Side-chain swaps in a minibinder against an archaeal thioredoxin domain-containing protein

Target, an archaeal thioredoxin domain-containing protein: MEEARDPDAFRRIVLESPEPAVVMFWATWCPFCRRFKSEFERLRDELRARFVSVFLDDESNPLWEDYAVDVVPTIALFRDGEIIERENGVLGYGIDRAMARAFADRAVRRLSGGIGSQPR

Starting binder, 63 residues: QSNMTRREYLRRKNKDVNKAAVLGEDATSDEEMFQILKDVLDEHGLPVPDAEIREVARHRMAN

The site on the target lay mostly in loops. It combined a largely nonpolar surface (Trp29, Pro31, Phe32, Trp64, Val71, Val72 and Val90 to Tyr93) with acidic Glu59, Glu65 and Asp70 and basic Arg35. The binder met it with helices 1 and 3. All structures and binding effects described here were computed, not measured in a laboratory. Each step was made on, and compared with, the best design so far.

Step 1 was His59Arg, in binder helix 3, where the histidine rested against target Val90 and Tyr93. On a quick pass, the swap seemed to hurt predicted binding and was dropped. The arginine kept Val90 but lost Tyr93, suggesting that the histidine ring suited its aromatic neighbour better in this pose.

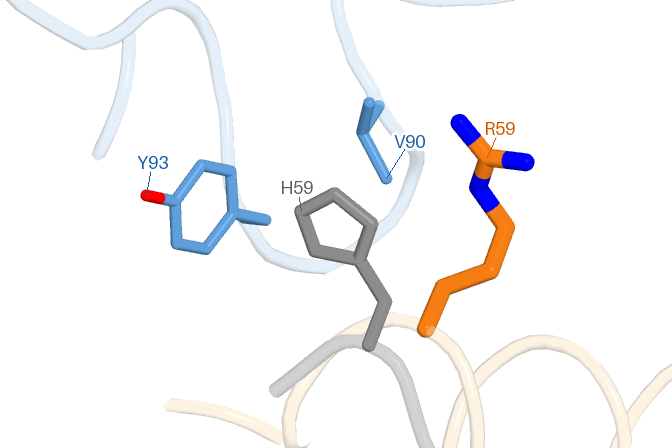
His59Arg beside target Val90 and Tyr93, with the old side chain gray, the new one orange and target residues blue. Each close-up shows one of several predicted models, with close polar atoms joined by dashes; a bond that most other predictions lack is treated as absent in the text.

Step 2 was Arg7Thr/Lys13Trp, in helix 1. Binder Arg7 formed a salt bridge with target Glu65, hydrogen-bonded to the Ser60 backbone and touched Pro62 and Trp64, while binder Lys13 lay against target Leu91. In the presence of these swaps, predicted binding appeared greatly diminished, and they were discarded. No reliable pose emerged. Threonine could not replace the salt bridge, but either swap may have been responsible.

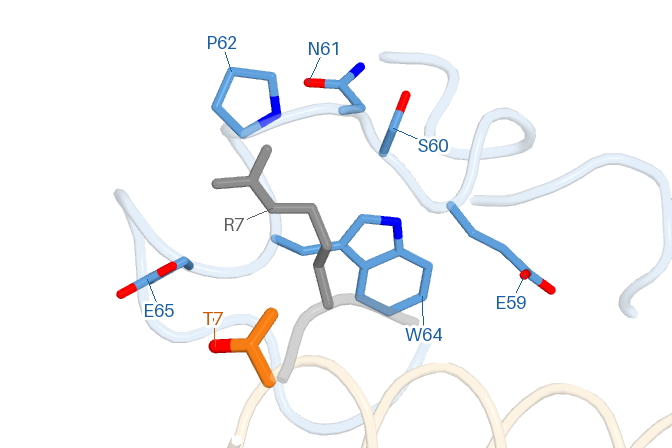
Arg7Thr with target Ser60, Pro62, Trp64 and Glu65.

Step 3 was Arg11Ala/Glu52Asn. Binder Arg11 paired with target Glu59, leaned on Trp29 and Trp64 and hydrogen-bonded to the Asp57 backbone, whereas binder Glu52 only grazed target Leu91. Once the pair was introduced, the modelled interaction weakened sharply, and it was dropped. The binder could not be placed with confidence. Losing the well-connected arginine was the likelier cause, though it was not tested alone.

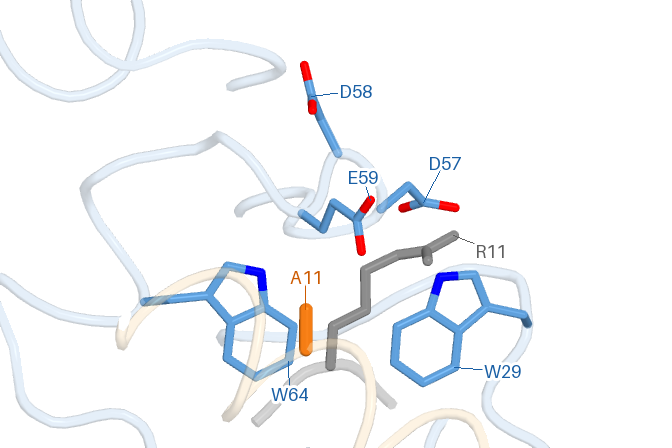
Arg11Ala with target Trp29, Asp57, Glu59 and Trp64.

Step 4 was Lys13Leu, replacing the binder lysine that touched target Leu91. As a result, much of the predicted affinity was lost, so lysine stayed. The pose became uncertain, although leucine might seem a natural partner for Leu91. Lysine's charge or flexible reach probably offered something that a branched nonpolar side chain could not.

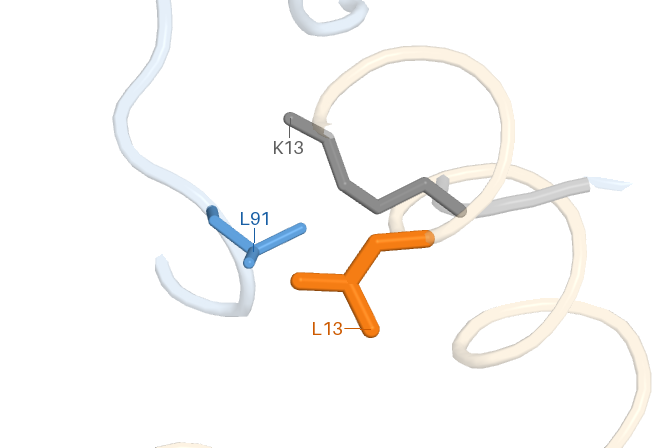
Lys13Leu with target Leu91.

Step 5 was Val17Trp/His59Met. Binder Val17 sat against target Leu91, and binder His59 against target Val90 and Tyr93. In this variant, the computed bond with the target was far weaker than in the best design so far, and neither swap was kept. There was no dependable pose. Tryptophan may have crowded Leu91, but its effect could not be separated from methionine's.

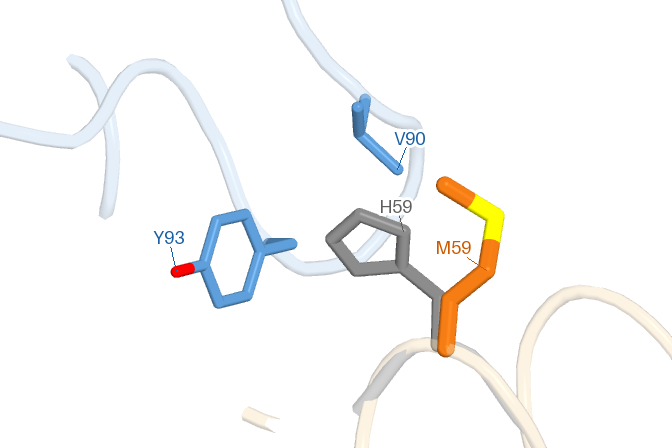
His59Met, laid onto the earlier design's pose, with target Val90 and Tyr93.

Step 6 was Asn3Arg/Asn14Asp/His59Arg. Binder Asn3, in a loop, had no lasting target contact. Binder Asn14 touched target Trp29, Trp64, Val71 and Val72 and hydrogen-bonded to the Asp70 and Val72 backbones, while binder His59 still met target Val90 and Tyr93. At a quick look, the trio seemed to help predicted binding, and all three were carried forward.

The pose shifted. Binder Asp14 kept the bond to target Val72 and touched Val71 and Leu91. Binder Arg59 reached target Val90 and Tyr93 and hydrogen-bonded to the Leu91 backbone. Binder Arg7 and Arg11 gained salt bridges to target Asp70 and Glu65 respectively, while binder Arg6 lost its hold on both acids. Since His59Arg alone had been unfavorable, the gain presumably depended on one or both companion swaps, perhaps through the new pose.

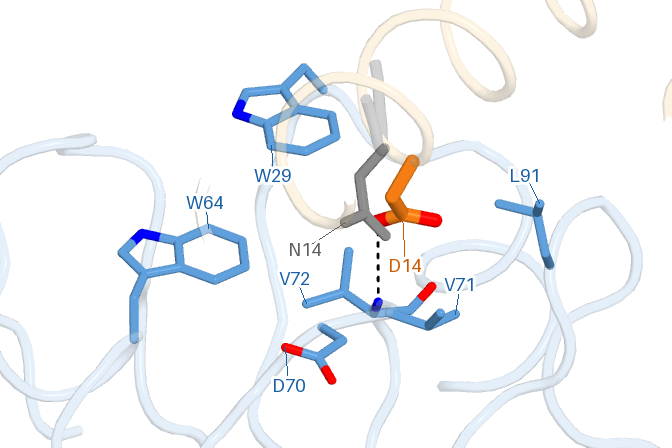
Asn14Asp with target Trp29, Trp64, Asp70, Val71, Val72 and Leu91.

Step 7 was Lys15Thr/Val22Ala/Asn63Thr. Binder Lys15 touched target Trp29 and paired with Glu59, while binder Val22 and Asn63 met target Pro31 and Tyr93 respectively. With these swaps present, modelled binding appeared severely diminished, and they were set aside. No trustworthy pose remained. The shorter side chains may have given up the salt bridge and some packing together.

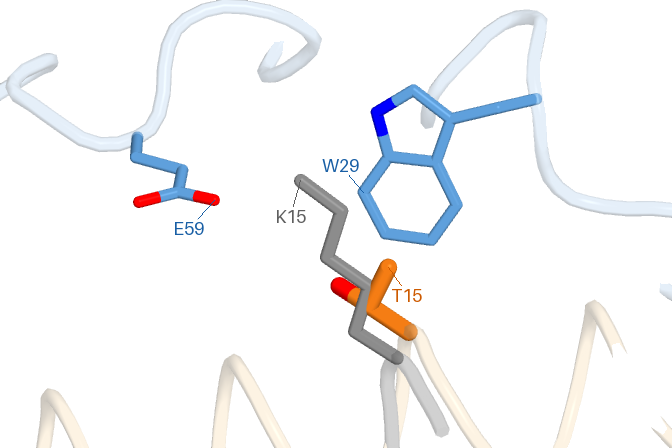
Lys15Thr with target Trp29 and Glu59.

Step 8 was Val40Leu, in binder helix 2, where valine made no consistent target contact. Once it was introduced, the predicted interaction persisted essentially unaltered, and valine was retained. Leucine also stayed off the interface, so the extra carbon was probably just tolerated.

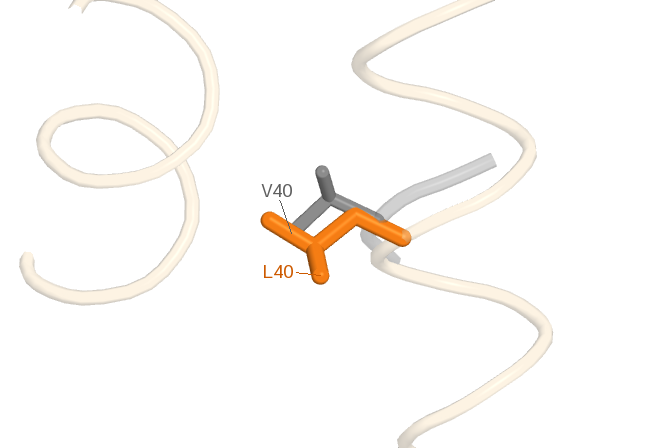
Val40Leu, with no target residue near enough to draw.

Step 9 was Asp16Tyr/His44Glu, in binder helices 1 and 2. Neither old residue engaged the target steadily. As a result of the pair, predicted affinity was lost, and it was dropped. The new residues did not engage the target either, so contacts did not explain the decline.

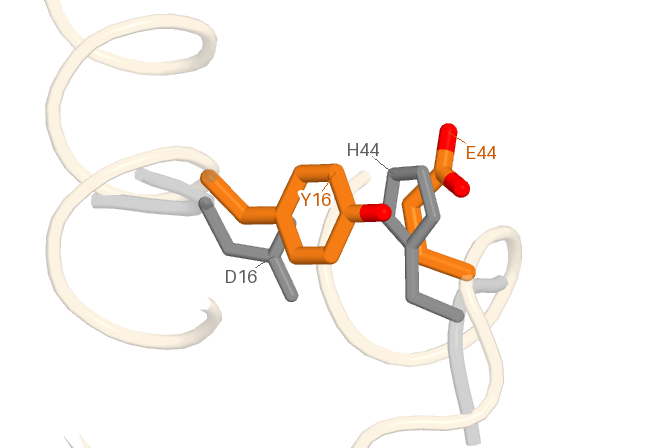
Asp16Tyr/His44Glu, with no target residue near enough to draw.

Step 10 was Arg7Gln/Ala21Gly. Binder Arg7 now paired with target Asp70 and touched Glu65 and Ala68, and binder Ala21 rested on target Phe32. In this variant, the expected bond with the target was much weaker than in the best design so far, and both swaps were discarded. The binder's placement was uncertain. Glutamine lacks the charge for a salt bridge, while glycine removes a methyl group and tends to loosen helices, so either could have contributed.

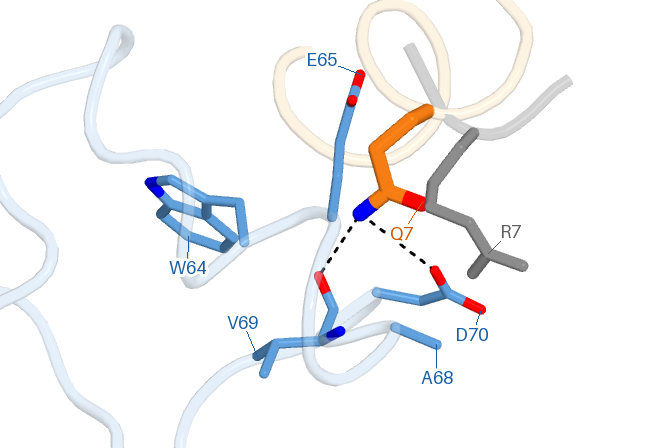
Arg7Gln with target Glu65, Ala68 and Asp70.

Step 11 was Leu41Phe/Asp42Glu, at binder helix 2 positions without lasting target contacts. On a quick pass, the pair seemed to help computed binding, and both were kept. The new side chains also stayed off the target, leaving the gain unexplained by contacts. A steadier binder fold was one possibility, since glutamate favors helices more than aspartate does.

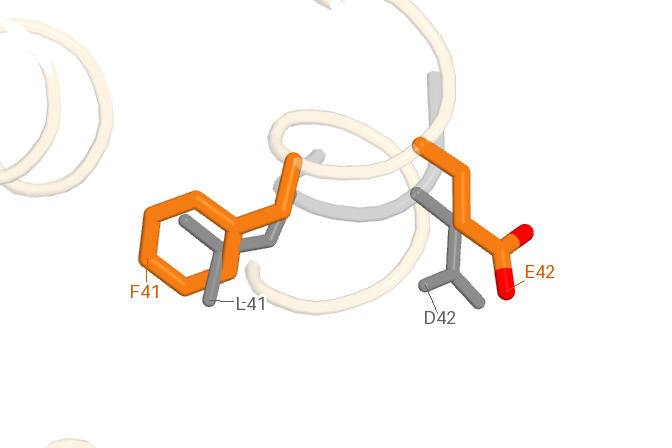
Leu41Phe/Asp42Glu, with no target residue near enough to draw.

Step 12 was Leu10Ile, in binder helix 1, where leucine lay against target Asp70. In its presence, predicted binding appeared diminished, so leucine stayed. Isoleucine still touched Asp70, as binder Arg11 now did too, so the contacts gave no clear reason. Branching next to the backbone may have suited the helix less well.

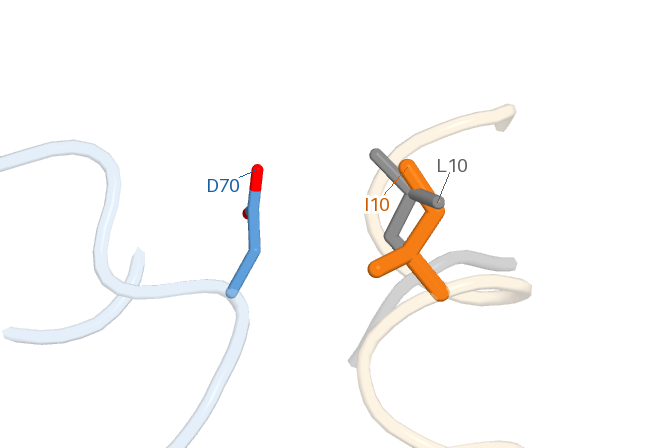
Leu10Ile with target Asp70.

Step 13 was Arg60Ile, in binder helix 3. The arginine touched target Phe32, sat near the like charge of Arg35 and shared a backbone-to-backbone hydrogen bond with Gly92. Once isoleucine was introduced, the modelled interaction strengthened, and the swap was carried forward. It preserved the Phe32 contact and the backbone bond and added packing against Gly92. It probably relieved repulsion from Arg35 while matching the nonpolar surface.

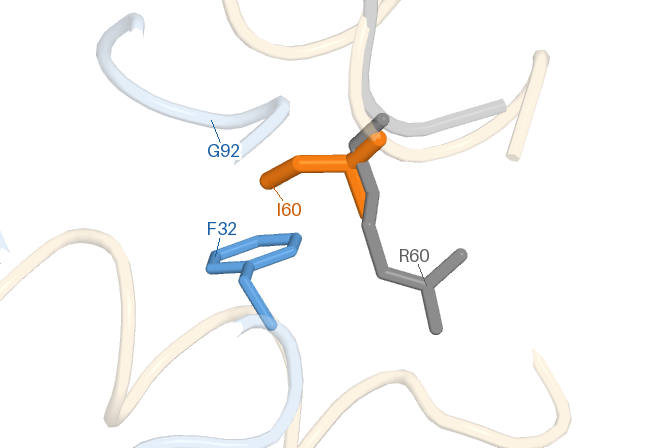
Arg60Ile with target Phe32 and Gly92.

Step 14 was Asn63Gln, at the binder's C terminus, where asparagine touched target Arg35 and Tyr93 and hydrogen-bonded to the Tyr93 backbone. As a result, predicted affinity was neither clearly gained nor lost, and asparagine stayed. Glutamine reached target Phe32 and hydrogen-bonded instead to Arg35 and the Gly92 backbone, but binder Ile60 lost its own bond to Gly92. These gains and losses may have cancelled.

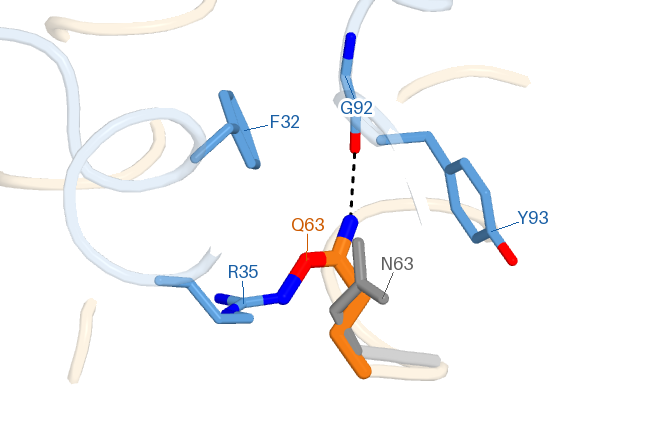
Asn63Gln with target Phe32, Arg35, Gly92 and Tyr93.

Step 15 was Arg59Trp/Ile60Lys. Binder Arg59 lay on target Val90 and Tyr93 and bonded to the Leu91 backbone, while binder Ile60 covered target Phe32 and Gly92. In this variant, the computed bond with the target was far weaker than in the best design so far, and the pair was dropped. Tryptophan kept the packing but lost the hydrogen bond, and lysine kept only the backbone bond to Gly92. Both losses probably mattered, as may the return of positive charge near target Arg35.

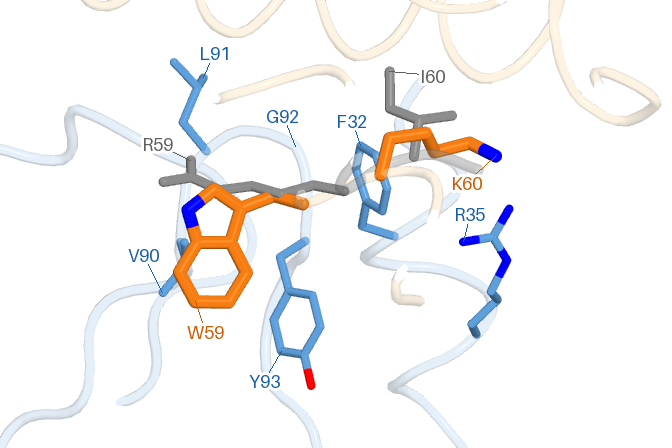
Arg59Trp/Ile60Lys with target Phe32, Arg35 and Val90 to Tyr93.

Step 16 was Lys13Met/Asp14Leu/Val22Phe. Binder Lys13 and Val22 touched target Leu91 and Pro31 respectively, and binder Asp14 met target Val71 and Leu91 and bonded to the Val72 backbone. At a quick look, the trio seemed to hurt predicted binding badly, and it was discarded. Methionine left Leu91, leucine touched target Trp29, Trp64 and Val71 without the Val72 bond, and phenylalanine stayed on Pro31. Target Leu91 also lost its contact with binder Val56 and its hydrogen bond from binder Arg59. A looser hold on both target loops was a plausible cause, though no single swap could be blamed.

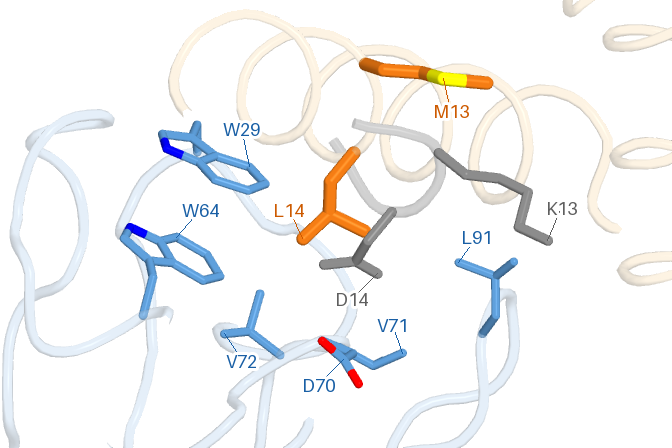
Lys13Met/Asp14Leu with target Trp29, Trp64, Val71, Val72 and Leu91.

The best design overall came from step 13 and carried Asn3Arg/Asn14Asp/Leu41Phe/Asp42Glu/His59Arg/Arg60Ile. It was predicted to bind far better than the start, with a confidently modelled interface.

Final binder: QSRMTRREYLRRKDKDVNKAAVLGEDATSDEEMFQILKDVFEEHGLPVPDAEIREVARRIMAN

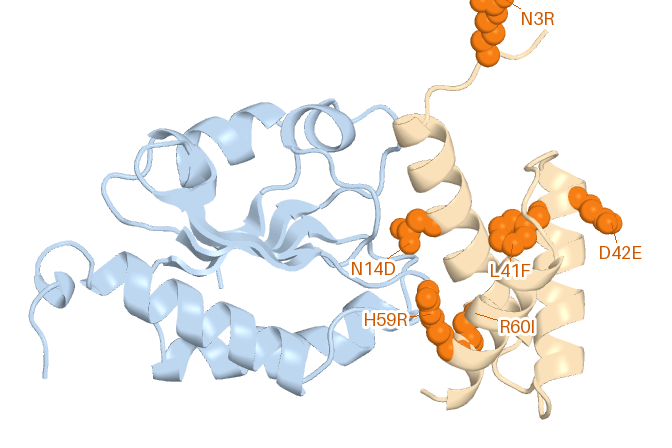
The whole final complex, with the target pale blue, the binder pale orange and side chains that differ from the start as orange spheres.

Against this target, the predictions favored positive side chains at binder positions 7, 11 and 15, facing target Asp70, Glu65 and Glu59 respectively. Elsewhere on helix 1 they favored leucine at 10, lysine at 13 and a small hydrogen-bonding residue at 14 for the target Val72 backbone. Compact binder residues at 17, 18, 21, 22 and 56 covered the surface around target Pro31, Phe32 and Leu91. On helix 3 they favored a nonpolar residue at 60 against target Phe32, and arginine at 59 only alongside the swaps at 3 and 14. Either amide served at 63.

The clearest things to avoid were leucine at binder position 13, isoleucine at 10 and positive charge at 60. With less certainty, because the swaps came in groups, the predictions also disfavored removing the charges at 7, 11 or 15, making 14 nonpolar, and placing bulky aromatics at 17, 22 or 59.